# Designing a minibinder against adenosylcobinamide kinase

The surface our binder covers is a largely helical face of bacterial adenosylcobinamide kinase, where hydrophobic side chains lie between loops and charged residues. The binder is a three-helix protein of 94 residues. Every structure and effect here comes from prediction rather than measurement, and real binding may differ.

Target sequence: MILITGGARSGKSTLAEKMALDIGEKVTYIATSLPIDEEMAMRISIHKSKRPENWGLLEAYRDFDFSKIDTEDTLLLDCVTIMVTNILYDEVKDWVSFDHINSVNINIAGIVENVVLVEFKTLIEKMRLRDGNCILVTNEIGLGLVPETFINRVFRDILGRVNQYLASEADEVHFCISGIDLKIKD

Starting binder: SDEEEEEARVEELLEESERTLQEIEDLLEEIRERFEAGDDEEKREIKDDVDELIEYMFKLIIYIYADDDVTADEVQDLLDKIEETMRRLREALQ

Modelled complex:
Amino acid sequence: MILITGGARSGKSTLAEKMALDIGEKVTYIATSLPIDEEMAMRISIHKSKRPENWGLLEAYRDFDFSKIDTEDTLLLDCVTIMVTNILYDEVKDWVSFDHINSVNINIAGIVENVVLVEFKTLIEKMRLRDGNCILVTNEIGLGLVPETFINRVFRDILGRVNQYLASEADEVHFCISGIDLKIKD
Amino acid sequence: SDEEEEEARVEELLEESERTLQEIEDLLEEIRERFEAGDDEEKREIKDDVDELIEYMFKLIIYIYADDDVTADEVQDLLDKIEETMRRLREALQ
């Protein structure tokens, strides 16, 4: 498994697609941006038109079904950050009441973090049952000012925990800065 | 070049987006405080706008942190939707 990280607009997605082409003949692209909005779905469709026509497409951020994908296909998941955001939104909207959106409740934050981590552990288990390579794209959200709001803190902390988990499970970790690939784990 | 102008405009709008995230959270907190006392009928009247603003907040988070290919028009359009939704919610608080 290869993890590619970097800042927003660092060229990570282009690097990941190039790696997928170099590694294998067949790629299935996993687009994680489905259900928040139609505009995002349209842009993913535009990106698909720029990829080789023989690449598969799986649109999912939870409940991944790999049963129709050849086990030797390379999987390219773009991206972990959007996957985290979508799962967090699901958990926030399922609370029914916006009264809890800004509450300082360590138990609720811990429950949501655990839900997100379980989704990633399940994903990694499913990916390990495959013969092909897996490439995951994520963001390093870094040294900037942290918004003081509950949701932004929870998002940043959860993404950090997910990235630590994925980096620990990865065979290679690449940091993309200004379009330059820096391998930081092998 | 046109690509350099587009990139500069995106960066400016993403910086504005970070400030807008703080404004959204401040407004959501103000709404929560006003309606904490259990005025369920008034909460129902603004629920759709609150749910919409929360959805836009998460979309804005994606644009700021995750979306390498977002365009200036996409960011501007979302910011315009957020401003309109916030305007309606602020009026409901009057």

At the outset, the binder's second helix supplies most of the contact. Each variant is compared with the parent sequence, meaning the best design so far. Mutations always refer to the binder.

1. The F58M variant is predicted to underperform the parent sequence in binding. Binder Phe58, in the second helix, rests against target Thr85, Leu88, Tyr89, Val92 and Ile151. Methionine keeps only Leu88 and Tyr89, which suggests that a flexible chain covers this patch less well than a broad ring. New packing elsewhere, on target Phe98 and Ile101, does not make up the difference, and we keep the parent.

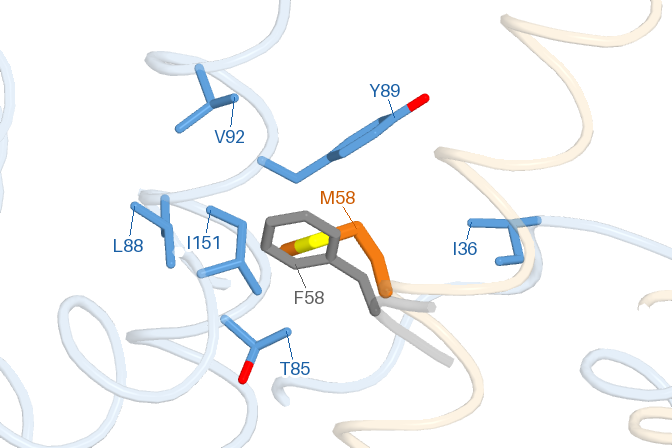
F58M beside target Ile36, Thr85, Leu88, Tyr89, Val92 and Ile151, with the old side chain gray, the new one orange and the target blue. These views use one predicted model apiece and draw its polar contacts as dashes; some don't hold up in repeat predictions, and the text doesn't count them.

2. The predicted effect of Q22R with D51E on affinity is beneficial. In the first helix, Gln22 lies against target Thr149, and arginine keeps that contact while reaching Glu148 to form a salt bridge. In the second helix, Asp51 has no lasting partner, and glutamate only grazes target Ser97. The salt bridge is the likelier explanation, though the mutations arrive together. Both are carried forward.

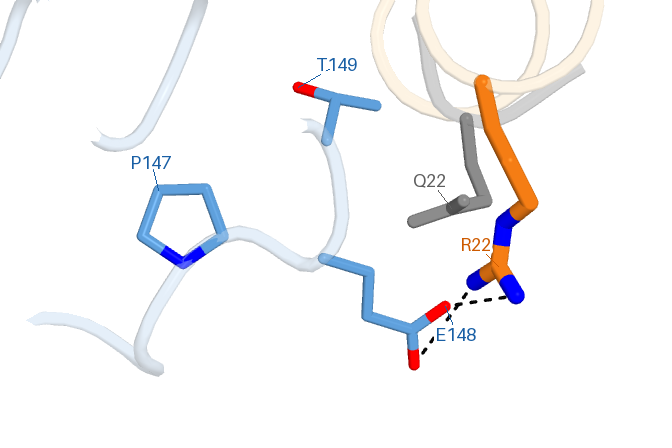
Q22R with target Pro147, Glu148 and Thr149.

3. Judged against the parent sequence, the L21Q variant's predicted hold on the target is firmer. Leu21, in the first helix, just brushes target Thr149 and Asn152. Glutamine makes a hydrogen bond to Asn152, so an amide seems to suit this polar neighbor better than a hydrocarbon does. Binder Arg32 also settles against target Asp99. L21Q joins the parent.

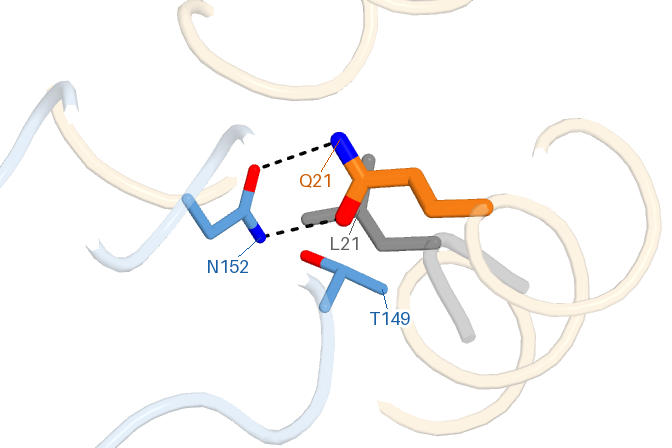
L21Q with target Thr149 and Asn152.

4. Per the model, E7R, K47R and I62R together probably lower affinity. Ile62, in the second helix, touches target Ile36, Asp37, Ile82 and Thr85, whereas arginine keeps only Thr85. Binder Arg7 puts a positive charge beside target Arg9, and binder Arg47 hardly reaches Trp95. Lost packing and charge repulsion are both plausible causes, and we adopt none of these mutations.

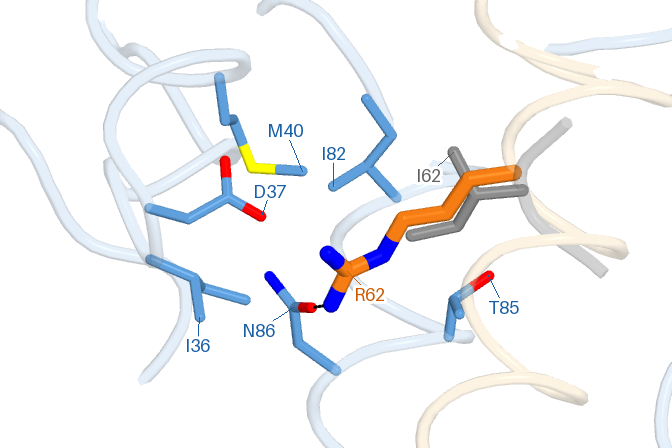
I62R with target Ile36, Asp37, Met40, Ile82, Thr85 and Asn86.

5. With F58M, Y63H and E74K, the binder's predicted affinity falls steeply. In the parent, Phe58 covers the hydrophobic patch, Tyr63 hydrogen-bonds to target Glu39, and Glu74, in the third helix, pairs with target Arg43. The variant has no reliable placement on the target, so we cannot describe new contacts. F58M is already unfavorable alone, and reversing the charge opposite Arg43 may add to the damage. The parent stays.

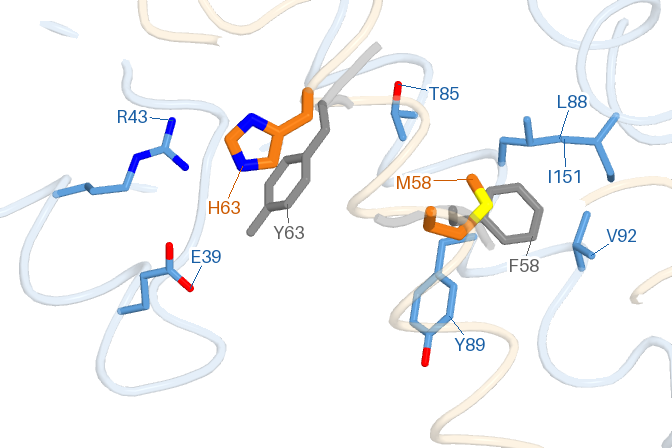
F58M and Y63H with target Glu39, Arg43, Thr85, Leu88, Tyr89, Val92 and Ile151.

6. The variant with F35I and I62E is predicted to underperform the parent sequence by a wide margin. Position 35, in the first helix, goes from no stable contact to a glancing one with target Phe98. Glu62 finds a hydrogen bond to target Ser33 and keeps Ile82, but gives up Ile36, Asp37 and Thr85. Binder Phe58 loses Thr85 as well. A carboxylate in these partly greasy surroundings is probably costly, although F35I may contribute. We keep neither.

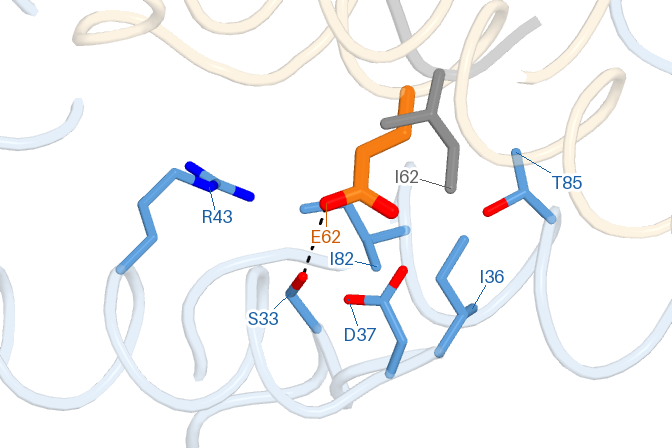
I62E with target Ser33, Ile36, Asp37, Arg43, Ile82 and Thr85.

7. For E42D, we expect essentially no effect on affinity. Neither glutamate nor aspartate at this second-helix position makes lasting contact with the target, and the charge is unchanged. The parent remains as it is.

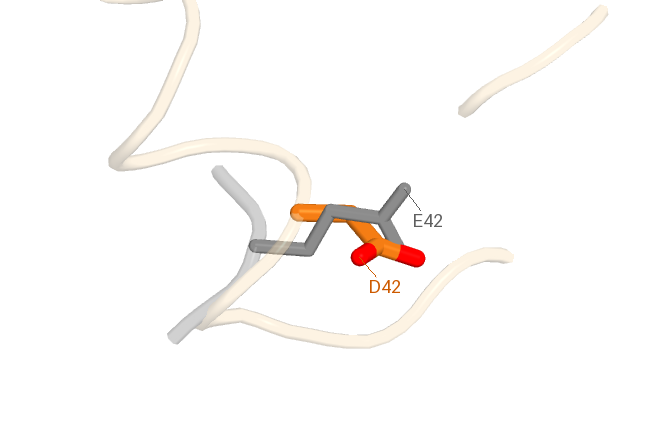
E42D, with no target residue near enough to be drawn.

8. Next to the parent sequence, the I46L variant's computed hold is neither firmer nor looser. Neither side chain at this second-helix position engages the target consistently. A salt bridge appears between binder Arg32 and target Asp99, without a clear benefit, and Ile46 stays.

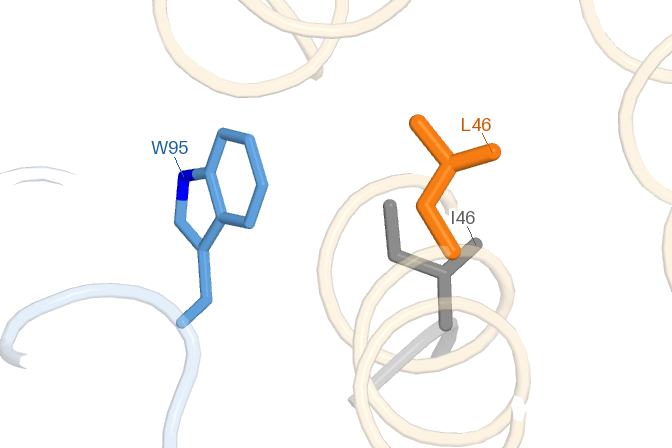
I46L with target Trp95.

9. According to the model, A66G probably weakens binding. Ala66, at the end of the second helix, sets its methyl group against target Thr81 and Ile82. Glycine only skims these residues, along with Cys79 and Asn139, and binder Tyr63 loses its hydrogen bond to target Glu39. The methyl probably fills a small space, and glycine may also loosen the helix. We keep alanine.

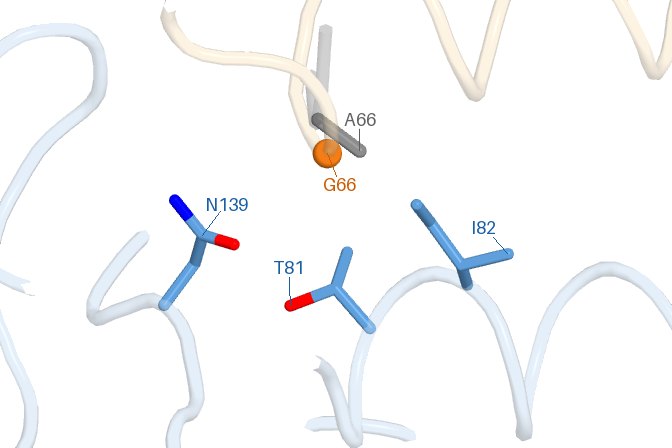
A66G with target Thr81, Ile82 and Asn139.

10. When I54D and I62M modify the binder, its predicted affinity drops sharply. Ile54, in the second helix, leans on target Tyr89 and Phe98, while aspartate makes only faint contacts around Tyr89 and Val92. Met62 keeps target Ile82 and Thr85 but loses Ile36 and Asp37, and the whole binder shifts. Putting a charge against aromatic rings may be the larger problem, but we cannot separate the two mutations. Both are dropped.

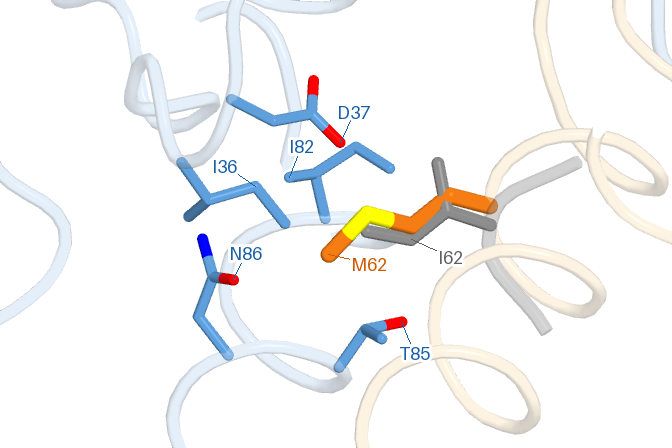
I62M with target Ile36, Asp37, Ile82, Thr85 and Asn86.

11. In predicted binding, the I62Y variant falls short of the parent sequence. Tyrosine reaches target Met40 and retains Ile82, but loses Ile36, Asp37 and Thr85. Here position 62 changes alone, so we can infer that the site prefers compact, branched isoleucine to a bulky ring. That preference is consistent with the arginine, glutamate and methionine variants too, and Ile62 stays.

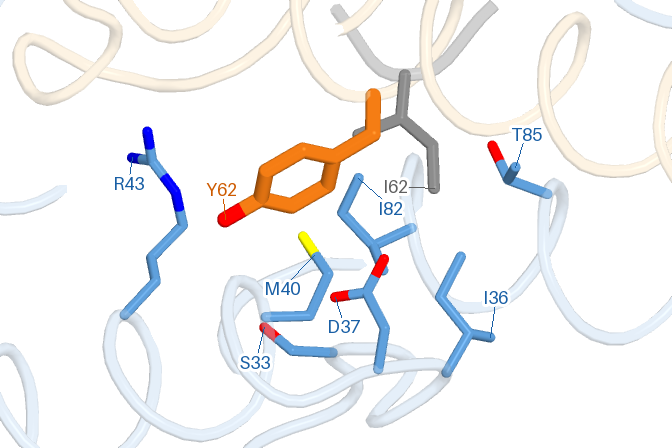
I62Y with target Ser33, Ile36, Asp37, Met40, Arg43, Ile82 and Thr85.

12. The expected effect of E7W, K47M and F58M on affinity is detrimental. Binder Trp7 lies against target Arg9, which glutamate hardly touches, and Met47 gains contact with target Trp95. Met58 holds Leu88, Tyr89 and Ile151, but loses the target's Ile36, Thr85 and Val92. Extra packing at the edges apparently cannot pay for thinner packing in the center. The parent is unchanged.

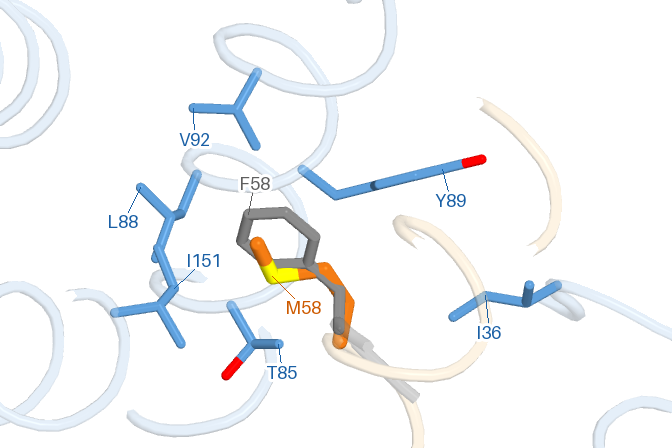
F58M with target Ile36, Thr85, Leu88, Tyr89, Val92 and Ile151.

13. Compared with the parent sequence, the variant with E42D, K59Q and I82T has a firmer predicted hold. In the second helix, Lys59 forms a salt bridge with target Glu39, and glutamine trades it for packing on Ile36, which binder Ile62 now leaves. Binder positions 42 and 82 have no stable target contact before or after. Elsewhere, binder Glu51 meets target Asp94 and hydrogen-bonds to the Trp95 backbone, and binder Arg32 pairs with Asp99. E42D alone is neutral, which points toward K59Q or I82T without choosing between them. We carry all three forward.

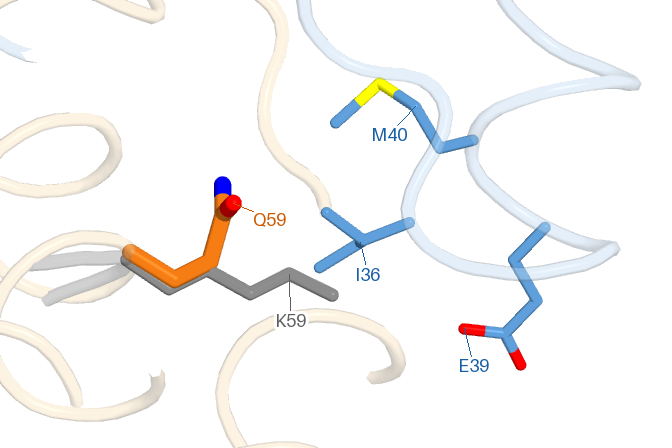
K59Q with target Ile36, Glu39 and Met40.

14. The model suggests that R22Q, E51D and I54V together reduce affinity. Returning to Gln22 removes the salt bridge with target Glu148, and the shorter Asp51 no longer reaches Asp94 or Trp95. Val54 keeps target Tyr89 but exchanges Phe98 for Val96. Each side chain is shortened, so lost reach is a reasonable reading. We stay with the parent.

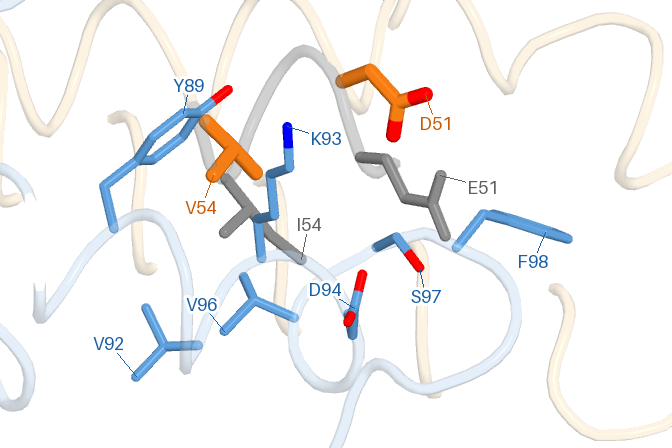
I54V and E51D with target Tyr89, Val92, Lys93, Asp94, Val96, Ser97 and Phe98.

15. With E25R and F58V in place, computed affinity falls a long way. In the parent, first-helix Glu25 rests on target Thr149 and Phe150 and accepts hydrogen bonds from the backbone of Phe150 and Ile151. Arginine cannot accept those bonds, and valine is much smaller than Phe58. Either could be responsible, but the model cannot place this variant with confidence, so its contacts are unknown. It is discarded.

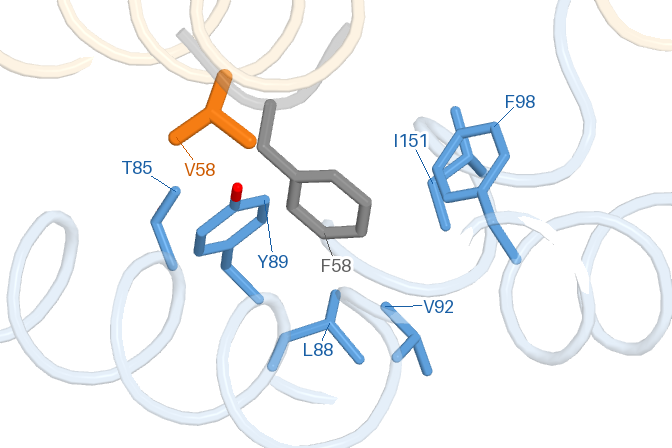
F58V with target Thr85, Leu88, Tyr89, Val92, Phe98 and Ile151.

16. The variant with E25D, K43R and F58L is expected to bind less well than the parent sequence. Asp25 keeps the hydrogen bond to target Phe150 but not the one to Ile151. Binder position 43, in the second helix, moves from target Trp95 to Phe98. Leu58 holds Leu88, Tyr89 and Ile151 but loses Thr85, Val92 and Phe98. The smaller side chains at 25 and 58 probably cover too little, and we keep the parent.

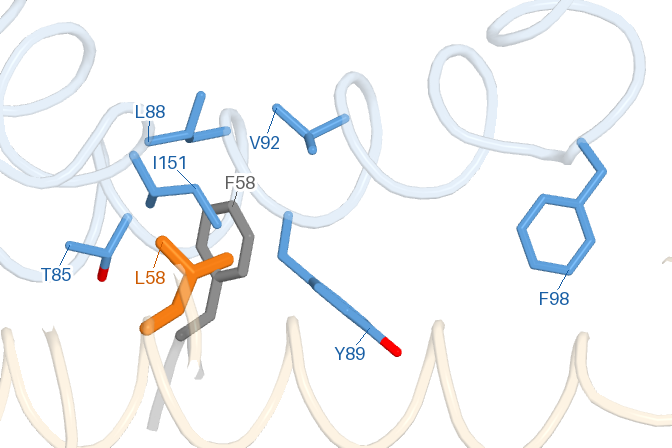
F58L with target Thr85, Leu88, Tyr89, Val92, Phe98 and Ile151.

17. For I31V with E51F, the predicted effect on affinity is unfavorable. Ile31, in the first helix, rests on target Trp95, while valine merely grazes Ile101. Phe51 touches target Val96 but cannot make glutamate's hydrogen bond to the Trp95 backbone. The binder shifts, and its Arg32 loses target Asp99. Both mutations seem to loosen the grip around Trp95, and neither is kept.

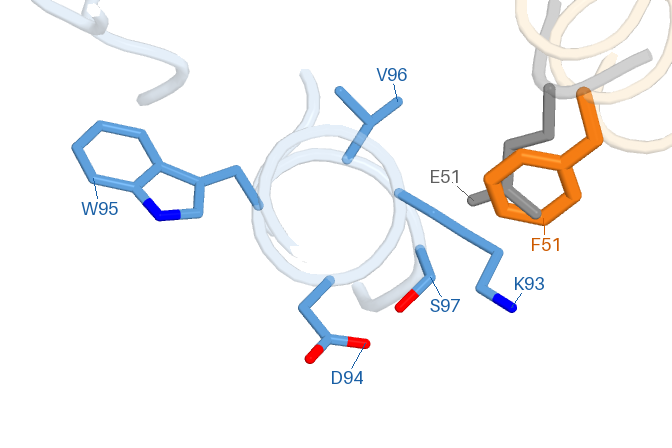
E51F with target Lys93, Asp94, Trp95, Val96 and Ser97.

18. Set against the parent sequence, the variant with K43Q, K47Y and F58Y has a looser predicted hold. Tyr58 preserves all of phenylalanine's contacts. Binder Lys43 lies against target Trp95 and Lys47 brushes it, but neither replacement engages the target. Binder Ile46 and Glu51 lose Trp95 too. The cost may therefore lie around that tryptophan, though we cannot exclude a penalty for tyrosine's hydroxyl. The parent stands.

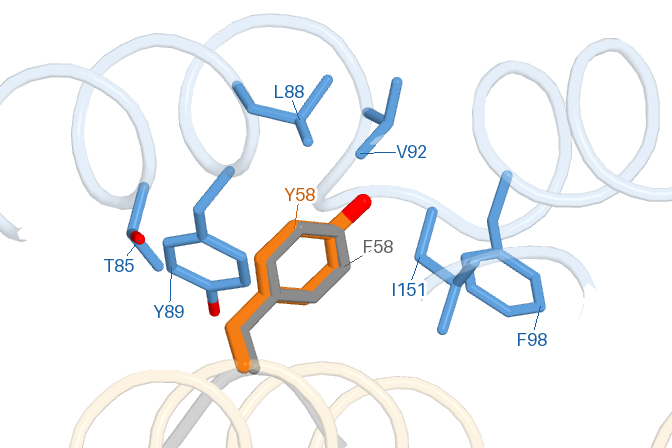
F58Y with target Thr85, Leu88, Tyr89, Val92, Phe98 and Ile151.

The best design overall is variant 13, which carries L21Q, Q22R, E42D, D51E, K59Q and I82T. Its interface is modelled with confidence, and it is predicted to bind far better than the starting binder.

Final binder: SDEEEEEARVEELLEESERTQREIEDLLEEIRERFEAGDDEDKREIKDDVEELIEYMFQLIIYIYADDDVTADEVQDLLDKTEETMRRLREALQ

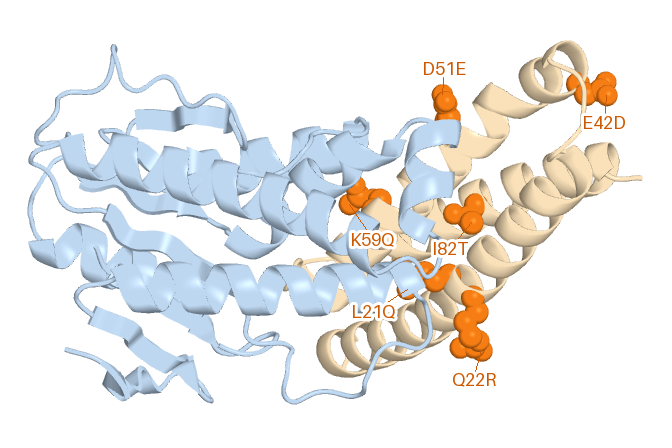
The final complex, with the target pale blue, the binder pale orange and the side chains that differ from the start as orange spheres.

So what does this target want from a binder? The predictions favor a hydrophobic center on the second helix. That means a broad ring, Phe58, over target Leu88, Tyr89 and their neighbors, Ile54 against Tyr89 and Phe98, branched Ile62 against Ile82 and Thr85, and small Ala66 beside Thr81.

Around that center, they favor polar side chains long enough to reach a partner. Binder Gln21 meets target Asn152, Arg22 meets Glu148, Glu25 meets the backbone of Phe150 and Ile151, and Glu51 meets the backbone of Trp95. The best design also packs Ile31, Lys43 and Ile46 on target Trp95, sets Gln59 on Ile36, and pairs Asp67 and Glu74 with target Arg43, though these contributions are not individually established.

The predictions argue against smaller or more flexible side chains at 58, charge at 54 or 62, a bulky ring at 62, and glycine at 66. They also disfavor variants that shorten or reverse the polar contacts, or that gain contacts at the rim while giving up packing in the center.